# Designing a minibinder against molybdopterin-guanine dinucleotide biosynthesis protein B

The target is molybdopterin-guanine dinucleotide biosynthesis protein B from a Bacteroidota bacterium.

Target sequence: MKQLPNFLLISGSGQNSGKTTLVCRLISAFKEHHITAVKISPHFHTVDYELPLIEKQDDFVIFREIYADKDKDSSRFLKAGANLVLVVFCKRESLQAAVESLYHHIPPATPVICESGGLALYFKPGLHIFMKKGTPAEKDPVSPPDVSLHFDETETLLRDVSFVNNKWALKKEK

Starting binder sequence: MRFLAFNLSEKEMDALRDFLYEIYEENPEYREKFEENGYDEDDFFTADEEELHEFLEMYEEVQ

Co-folded model of the target and the binder:
Amino acid sequence: MKQLPNFLLISGSGQNSGKTTLVCRLISAFKEHHITAVKISPHFHTVDYELPLIEKQDDFVIFREIYADKDKDSSRFLKAGANLVLVVFCKRESLQAAVESLYHHIPPATPVICESGGLALYFKPGLHIFMKKGTPAEKDPVSPPDVSLHFDETETLLRDVSFVNNKWALKKEK
Amino acid sequence: MRFLAFNLSEKEMDALRDFLYEIYEENPEYREKFEENGYDEDDFFTADEEELHEFLEMYEEVQ
């Protein structure tokens, strides 16, 4: 499995687990690092043609988000202070190819914060945070994350996240 | 022993995900039901066979 040490992956157990809010908090906390934020979505047909097209292939498409004022996750990332926001639309079977292509559009030595339910199926990120909702029917993540937490634990987590030598990691204790 | 209910191939699983995701995009009643049950679009990437059957049952309930 290919490693992406400069990727901080946020995934979660469903709607309202706090994924997007945590991404925004991390973008703001690391604003001086010039974050590239990435959203990977399973729709291939839902294409906003008003966004700048970065790449279009038969089985995925990549856009740049330029609007900070829309009611969507990628706009929230830009409003939080991301230096670049990329939106990827692909089906599950094309996700590996889409991410391999996406990587060519990311500035060198750039920290990436990615919201995706599927990236860990094919890649090992530098750090994987899983947001738990705490419901009785909550499923475990399909790949073991580095940390699982509820939203009310995110302030403590933010203090422990680091980006050093082009790699996201949790600070080792003392 | 219910092998036939839980023995979809990877290609069959992908086809079922694509089918249900299309419904999620085009059917507001299904989308509302799906989200009311705490799922979001990212669950279509990660759903196992048991979850996909749940997604299908939610579609049958709104027909």
């Amino acid at each position: 499995m290919k490693q992406l040490p400069n990727f901080l992956l946020i995934s979660g157990s469903g709607q309202n687990s706090g994924k997007t809010t945590l991404v925004c908090r991390l973008i703001s906390a690391f604003k001086e690092h010039h974050i590239t934020a990435v959203k990977i979505s399973p729709h291939f047909h839902t294409v906003d043609y008003e966004l700048p097209l970065i790449e279009k292939q038969d089985d995925f498409v990549i856009f740049r988000e330029i609007y900070a004022d829309k009611d969507k996750d990628s706009s929230r990332f830009l409003k939080a202070g991301a230096n670049l926001v990329l939106v990827v639309f692909c089906k599950r079977e094309s996700l590996q190819a889409a991410v391999e292509s996406l990587y060519h559009h990311i500035p060198p030595a750039t920290p990436v914060i990615c919201e995706s339910g599927g990236l860990a199926l094919y890649f090992k990120p530098g750090l994987h945070i899983f947001m738990k909702k705490g419901t009785p029917a909550e499923k475990d993540p399909v790949s073991p994350p580095d940390v699982s937490l509820h939203f009310d634990e995110t302030e403590t987590l933010l203090r422990d996240v680091s980006f050093v030598n082009n790699k996201w990691a949790l600070k080792k204790e003392k | 022993m219910r092998f036939l209910a839980f023995n979809l191939s990877e290609k069959e699983m992908d086809a079922l995900r694509d089918f249900l995701y299309e419904i999620y995009e085009e059917n507001p009643e299904y989308r509302e039901k799906f989200e009311e049950n705490g799922y979001d679009e990212d669950d279509f990437f990660t759903a196992d066979e048991e979850e996909l059957h749940e997604f299908l049952e939610m579609y049958e309930e709104v027909q």

All structures and binding outcomes here are computed predictions, not measurements.

## Tyr21→Ala

Tyr21 sits in the binder's first helix. The starting design has no reliable modelled pose, so its contacts are unknown. Would you keep Tyr21→Ala or drop it?

Result: Keep it; predicted binding improves, and this variant becomes the working design. Ala21 rests against the target's Pro42 and His43. A small side chain may let the helix approach more closely than tyrosine allows.

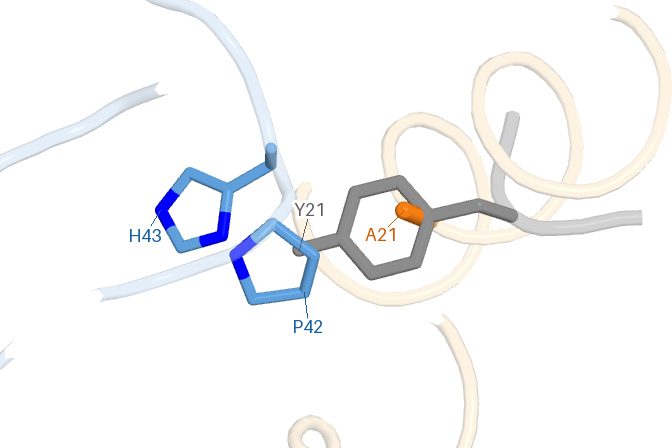
Tyr21→Ala beside the target's Pro42 and His43, with the old side chain gray, the new one orange and target residues blue. Dashes in these pictures mark polar contacts in a single prediction; the text counts only contacts that most of the models share.

## Phe45→Ser

Phe45, in the binder's third helix, nestles among the target's Ile40, Ser41, Pro42, Cys90, Arg92, Leu95 and Gly118, and its backbone hydrogen-bonds to Arg92. Is the Phe45→Ser variant a poorer predicted binder than the working design?

Result: Yes, far poorer, and Phe45 stays. The variant has no dependable pose. Small, polar serine probably cannot fill this largely nonpolar pocket.

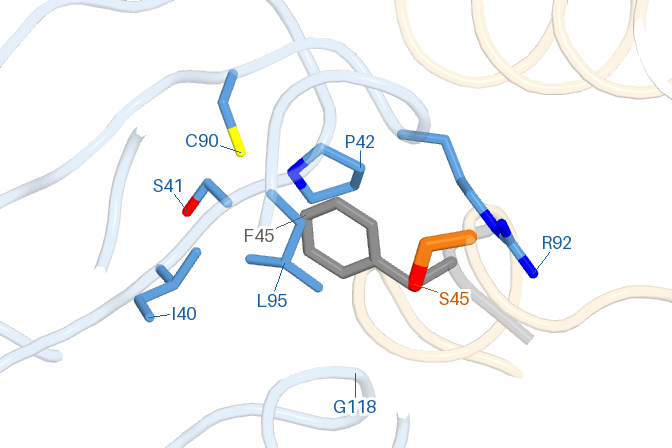
Phe45→Ser, overlaid on the earlier design's pose, with the target's Ile40, Pro42, Cys90 and Leu95.

## Asp14→Asn

Asp14, in the binder's first helix, lies near the target's Glu93, which is also negative. True or false: Asp14→Asn changes predicted binding very little.

Result: False; it improves, and the edit joins the working design. Asn14 leans against the target's Arg92, and binder Asp18 no longer sits close to Glu93. Removing a charge while keeping the shape likely eases repulsion.

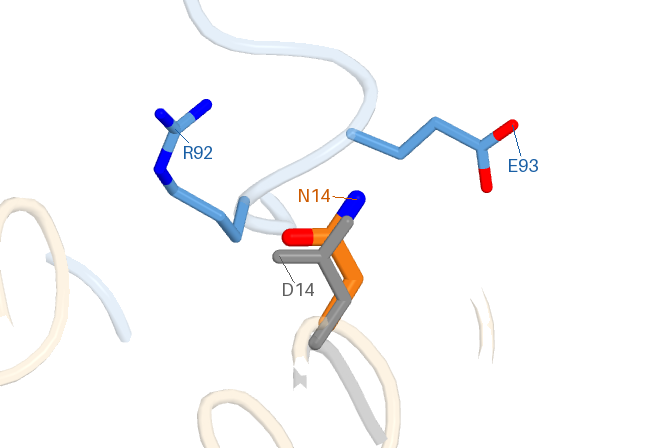
Asp14→Asn near the target's Arg92 and Glu93.

## Asp18→Glu/Glu51→Asp

Asp18, in the binder's first helix, touches the target's Lys91 and hydrogen-bonds to the backbone of Arg92. Glu51, in the fourth helix, forms a salt bridge with the target's Lys139. Would you keep this pair of edits or drop it?

Result: Drop it; predicted binding suffers badly. Asp51 retains the salt bridge. Glu18 gains one with Lys91, but loses the backbone bond and approaches Glu93, while binder Asn14 leaves Arg92. Position 18 looks the likelier cause, though this variant cannot separate the edits.

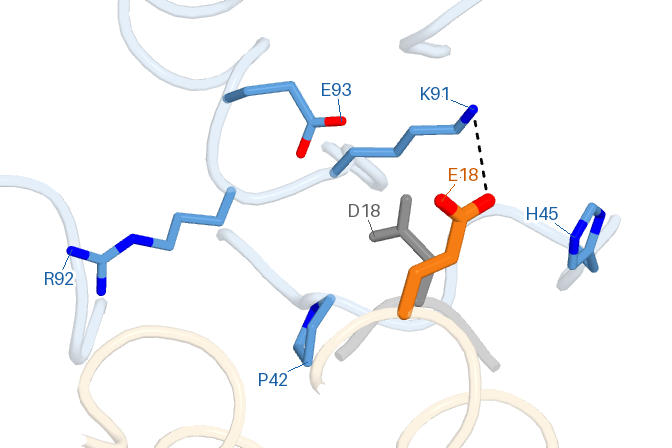
Asp18→Glu, from the paired variant, with the target's Lys91, Arg92 and Glu93.

## Asp18→Glu

Here only binder Asp18 changes, the residue touching the target's Lys91 and bonded to the Arg92 backbone. Is this variant a poorer predicted binder than the working design?

Result: Yes, much poorer, so it is discarded. Again the backbone bond disappears, Glu18 nears Glu93, and binder Asn14 loses contact with Arg92. A new salt bridge from binder Glu10 to Arg92 does not compensate. This edit alone is enough for a large loss, probably because the longer side chain misses the bond and carries its charge toward Glu93.

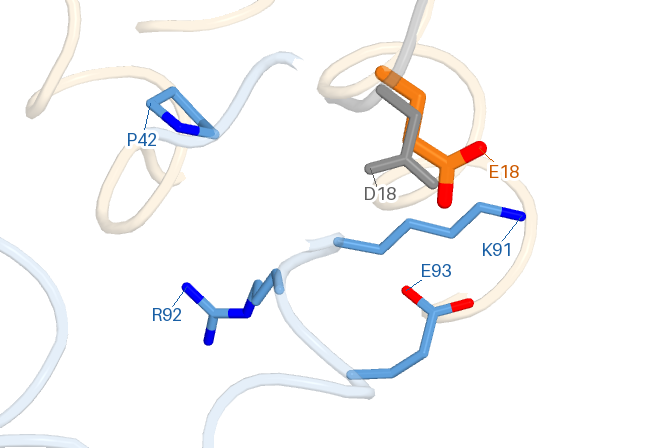
Asp18→Glu alone, with the target's Lys91, Arg92 and Glu93.

## Arg17→Ala

Arg17, in the binder's first helix, lies against the target's Arg92, bringing positive charges together. True or false: Arg17→Ala makes little difference to predicted binding.

Result: False; it improves, and the working design takes the edit. Ala17 only grazes Arg92, which now hydrogen-bonds to binder Asn14 and the backbones of binder Phe44 and Ala47, in place of the Phe45 backbone. Clearing away a bulky like charge seems to let Arg92 settle into the binder.

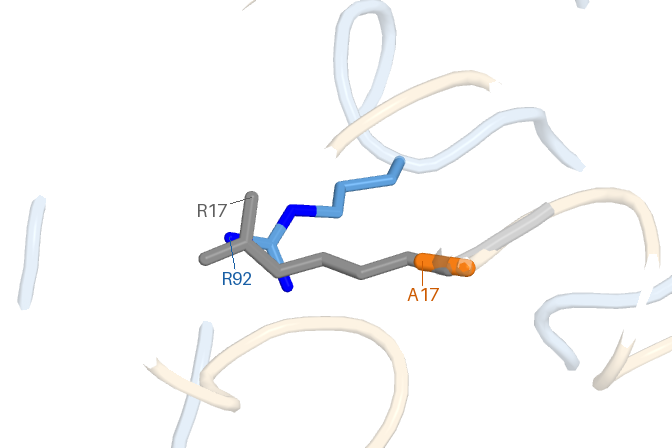
Arg17→Ala next to the target's Arg92.

## Asp18→Asn/Glu25→Phe

Both positions are in the binder's first helix. Asp18 contacts the target's Lys91 and the Arg92 backbone, while Glu25 touches and hydrogen-bonds to the target's His43. Would you keep these edits or drop them?

Result: Keep them; modelled binding improves, and both enter the working design. Asn18 preserves aspartate's contacts and adds a hydrogen bond to Glu93. Phe25 gives up the hydrogen bond but covers the target's Pro42 and His43. An amide beside an acid and an aromatic ring against other rings are both plausible gains, but neither is tested alone.

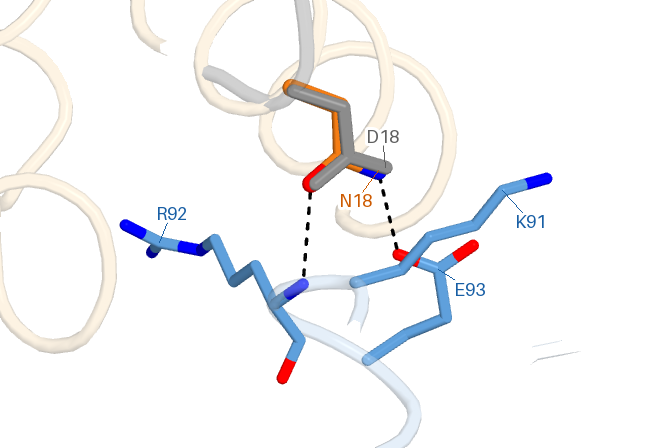
Asp18→Asn, from the paired variant, with the target's Lys91, Arg92 and Glu93.

## Glu35→Asp

Glu35, in the binder's second helix, touches the target's Gln15. Is Glu35→Asp predicted to bind more poorly than the working design?

Result: No, about equally, and Glu35 stays. Asp35 still reaches Gln15, so length seems unimportant here. Elsewhere, binder Asp43 gains contact with the target's Lys139, and binder Glu41 loses a hydrogen bond to the target's Ser41.

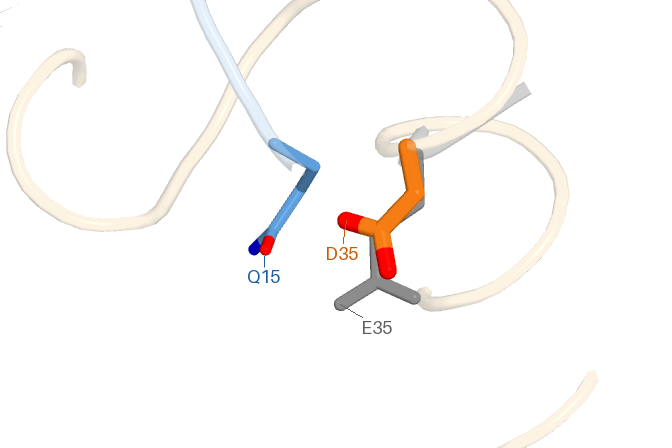
Glu35→Asp beside the target's Gln15.

## Glu22→Phe

Glu22, in the binder's first helix, hydrogen-bonds to the backbone of the target's Phe44 and touches its His45. True or false: Glu22→Phe leaves predicted binding nearly unchanged.

Result: True, and the edit is not adopted. Phe22 keeps contact with His45 but cannot form the hydrogen bond, which suggests that bond is dispensable.

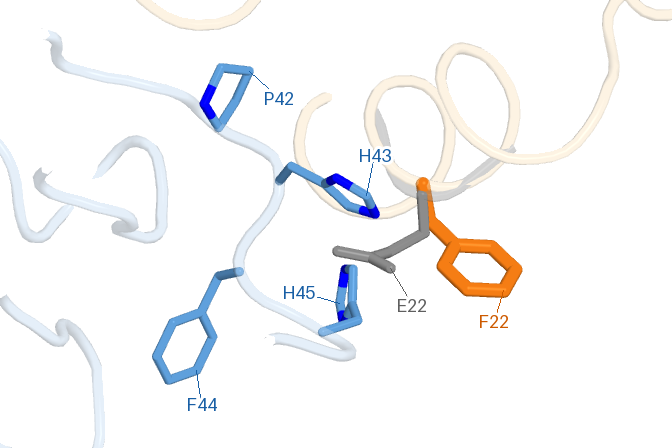
Glu22→Phe near the target's Phe44 and His45.

## Asp42→Ser

Asp42, in the binder's third helix, hydrogen-bonds to the backbone of the target's Gly117. Would you keep Asp42→Ser or drop it?

Result: Either way; predicted binding hardly shifts, and the working design retains Asp42. Ser42 just brushes Gly117, so the lost bond apparently contributes little.

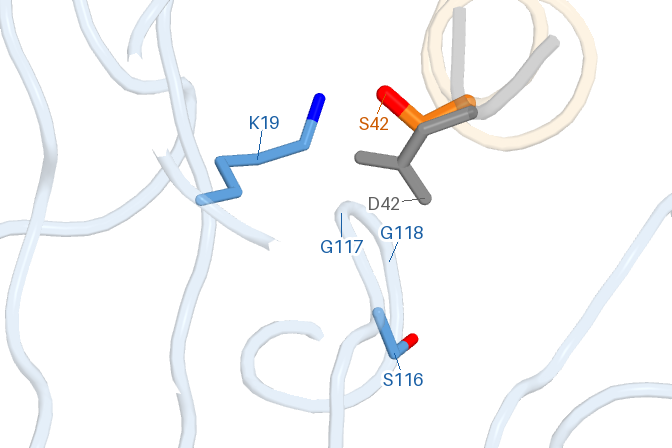
Asp42→Ser near the target's Ser116, Gly117 and Gly118.

## Thr46→Glu

Thr46, in the binder's third helix, rests on the target's Val142. Is the Thr46→Glu variant a poorer predicted binder than the working design?

Result: No, an equivalent one, and Thr46 remains. Glu46 touches the target's Gly117 and Gly118 as well as Val142, and hydrogen-bonds to the Gly118 backbone. The cost of partly burying a charge may offset the added contacts.

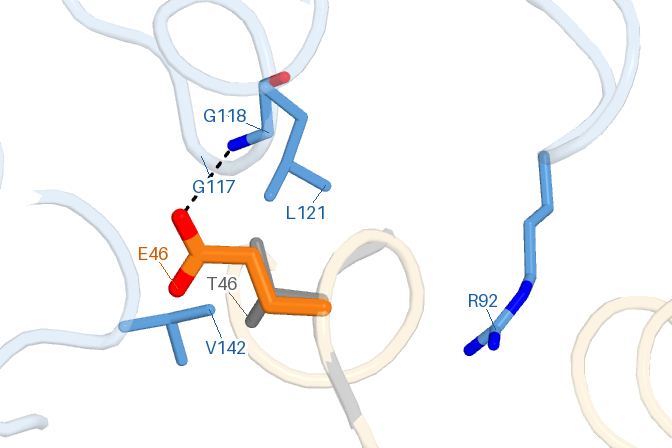
Thr46→Glu with the target's Gly117, Gly118 and Val142.

## Ala47→Tyr

Ala47, in the loop after the binder's third helix, hydrogen-bonds through its backbone to the target's Arg92. True or false: Ala47→Tyr has little effect on predicted binding.

Result: False; it deteriorates, so Ala47 stays. Tyr47 keeps the backbone bond and presses against Arg92, but binder Asn14 and Asn18 both lose their hydrogen bonds to that residue. The large ring probably disturbs Arg92's fit against the first helix.

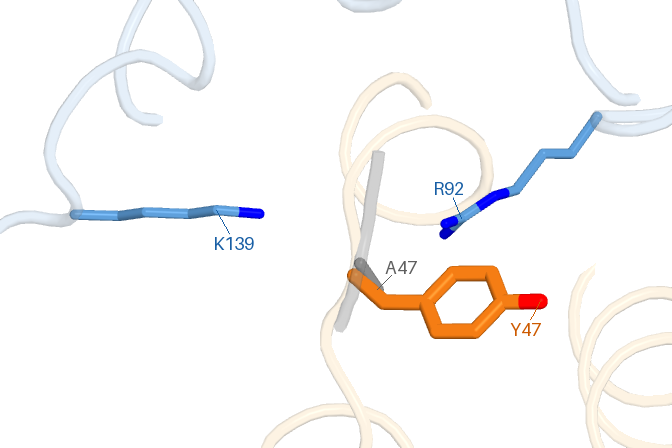
Ala47→Tyr with the target's Arg92 and Lys139.

## Glu41→Lys

Glu41, in the binder's third helix, forms a salt bridge with the target's Lys39, hydrogen-bonds to its Ser41 and touches its Pro42. Would you keep Glu41→Lys or drop it?

Result: Drop it; predicted binding falls sharply, and no trustworthy pose emerges. Reversing the charge likely turns attraction to Lys39 into repulsion.

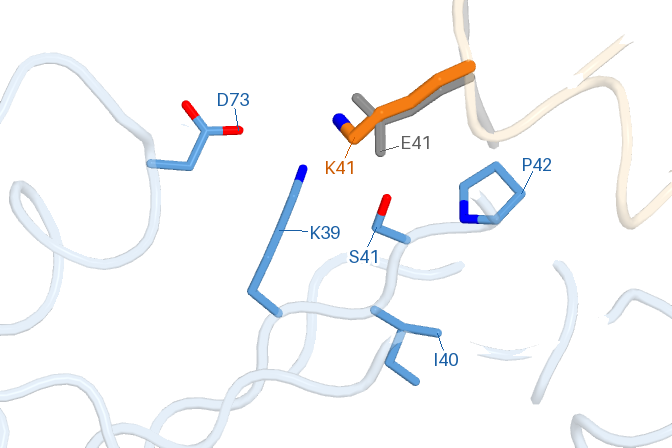
Glu41→Lys, overlaid on the earlier design's pose, with the target's Lys39, Ser41 and Pro42.

## Gly38→Asn

Gly38, in a binder loop, makes only glancing contact with the target's Ser13, Gly14 and Gln15. Is Gly38→Asn expected to bind more poorly than the working design?

Result: No, about as well, and Gly38 is retained. Asn38 hydrogen-bonds to the target's Lys133, but at the rim of the interface, water may serve that lysine equally well.

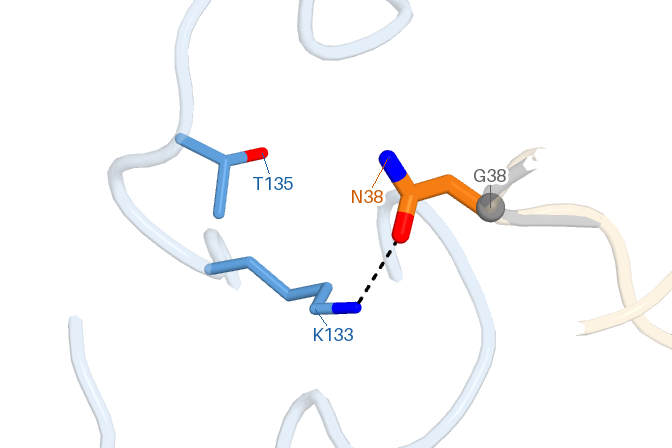
Gly38→Asn near the target's Lys133 and Thr135.

## Phe45→Ala

In the current working design, Phe45 occupies the pocket formed by the target's Ile40, Ser41, Pro42, Cys90, Arg92 and Leu95. True or false: Phe45→Ala changes predicted binding very little.

Result: False; it worsens, and the edit is set aside. Ala45 reaches only Pro42, and binder Ala21, Phe25 and Phe44 all lose contact with that proline. The ring appears both to fill the pocket and to keep neighboring residues seated. Serine's larger penalty arose in an earlier design, so the two are not directly comparable.

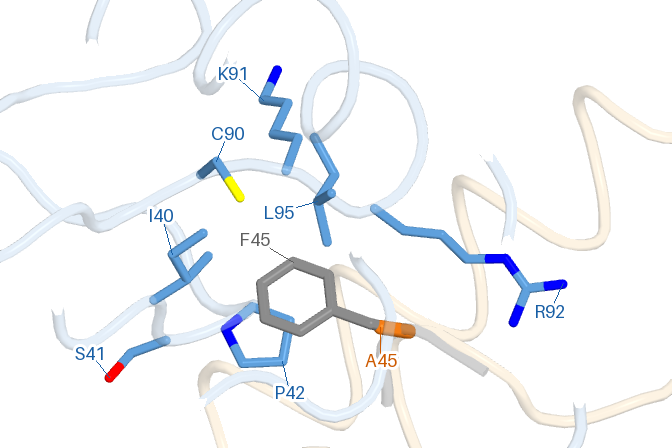
Phe45→Ala with the target's Ile40, Pro42, Cys90 and Leu95.

## Phe45→Tyr

This edit adds a hydroxyl to the binder ring lying between the target's Ile40, Pro42, Cys90 and Leu95. Would you keep Phe45→Tyr or drop it?

Result: Either way; computed binding is about the same, and Phe45 stays. Tyr45 preserves the pocket contacts and hydrogen-bonds to the backbones of the target's Ser41 and Cys90. Those bonds may merely repay the cost of burying the hydroxyl. Across the variants here, a large aromatic side chain seems to be what matters.

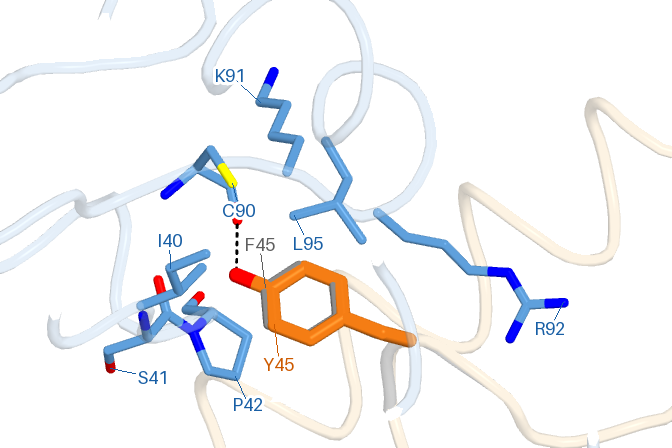
Phe45→Tyr with the target's Ile40, Ser41, Pro42, Cys90 and Leu95.

## Glu22→Asp

Binder Glu22 lies against the target's His45 and bonds to the backbone of the target's Phe44. Is the Glu22→Asp variant a poorer predicted binder than the working design?

Result: No, a comparable one, and Glu22 is kept. The shorter Asp22 hydrogen-bonds to His45 instead. Since phenylalanine is also tolerated, this position seems undemanding.

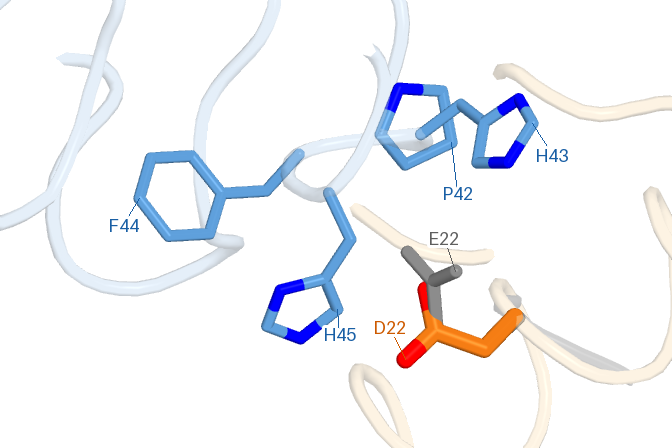
Glu22→Asp near the target's Phe44 and His45.

## Tyr39→Ala

Tyr39, in a binder loop, only skims the target's Gln15. True or false: Tyr39→Ala makes little difference to predicted binding.

Result: True, and the working design is unchanged. Ala39 also skims Gln15, so the ring probably adds little to the interface.

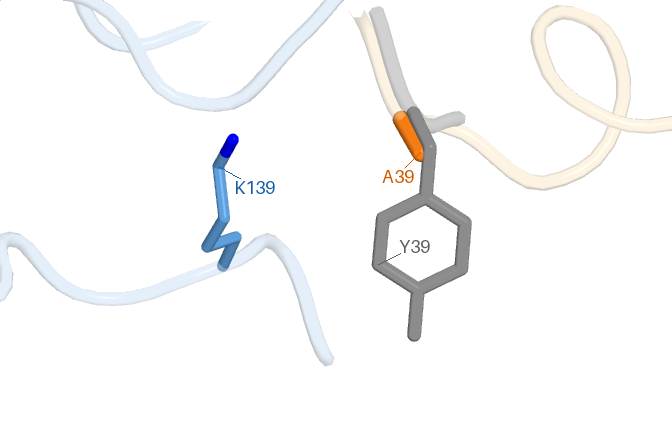
Tyr39→Ala with the target's Lys139.

## What this target wants from a binder

The best design overall carries Asp14→Asn/Arg17→Ala/Asp18→Asn/Tyr21→Ala/Glu25→Phe, all in the first helix. It is predicted to bind far better than the starting design, with a confidently modelled interface.

Final binder sequence: MRFLAFNLSEKEMNALANFLAEIYFENPEYREKFEENGYDEDDFFTADEEELHEFLEMYEEVQ

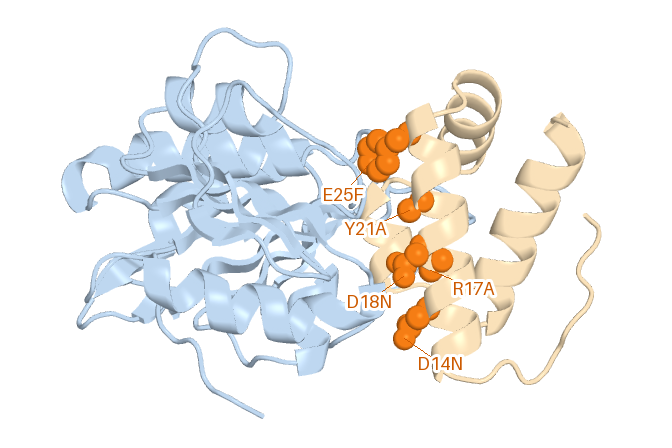
The whole final complex, with the target pale blue, the binder pale orange and side chains that differ from the start shown as orange spheres.

The predictions favor two anchors in the binder's third helix. Position 45 needs a large aromatic, phenylalanine or tyrosine, in the pocket lined by the target's Ile40, Pro42, Cys90 and Leu95. Position 41 suits glutamate, facing the target's Lys39.

Around the target's Arg92 and Glu93, they favor compact, neutral binder residues: asparagine at 14 and alanine at 17 and 47. Beside the target's Pro42 and His43, they favor alanine over tyrosine at 21. Asn18 and Phe25 also suit these two patches, though their predicted benefit is shown only as a pair.

Binder positions 22, 35, 38, 39, 42 and 46 tolerate the edits tried, and new hydrogen bonds there bring no clear predicted gain. The predictions argue against a small side chain at 45, a positive charge at 41 or 17, aspartate at 14 or glutamate at 18 near the target's Glu93, and a bulky ring at 47.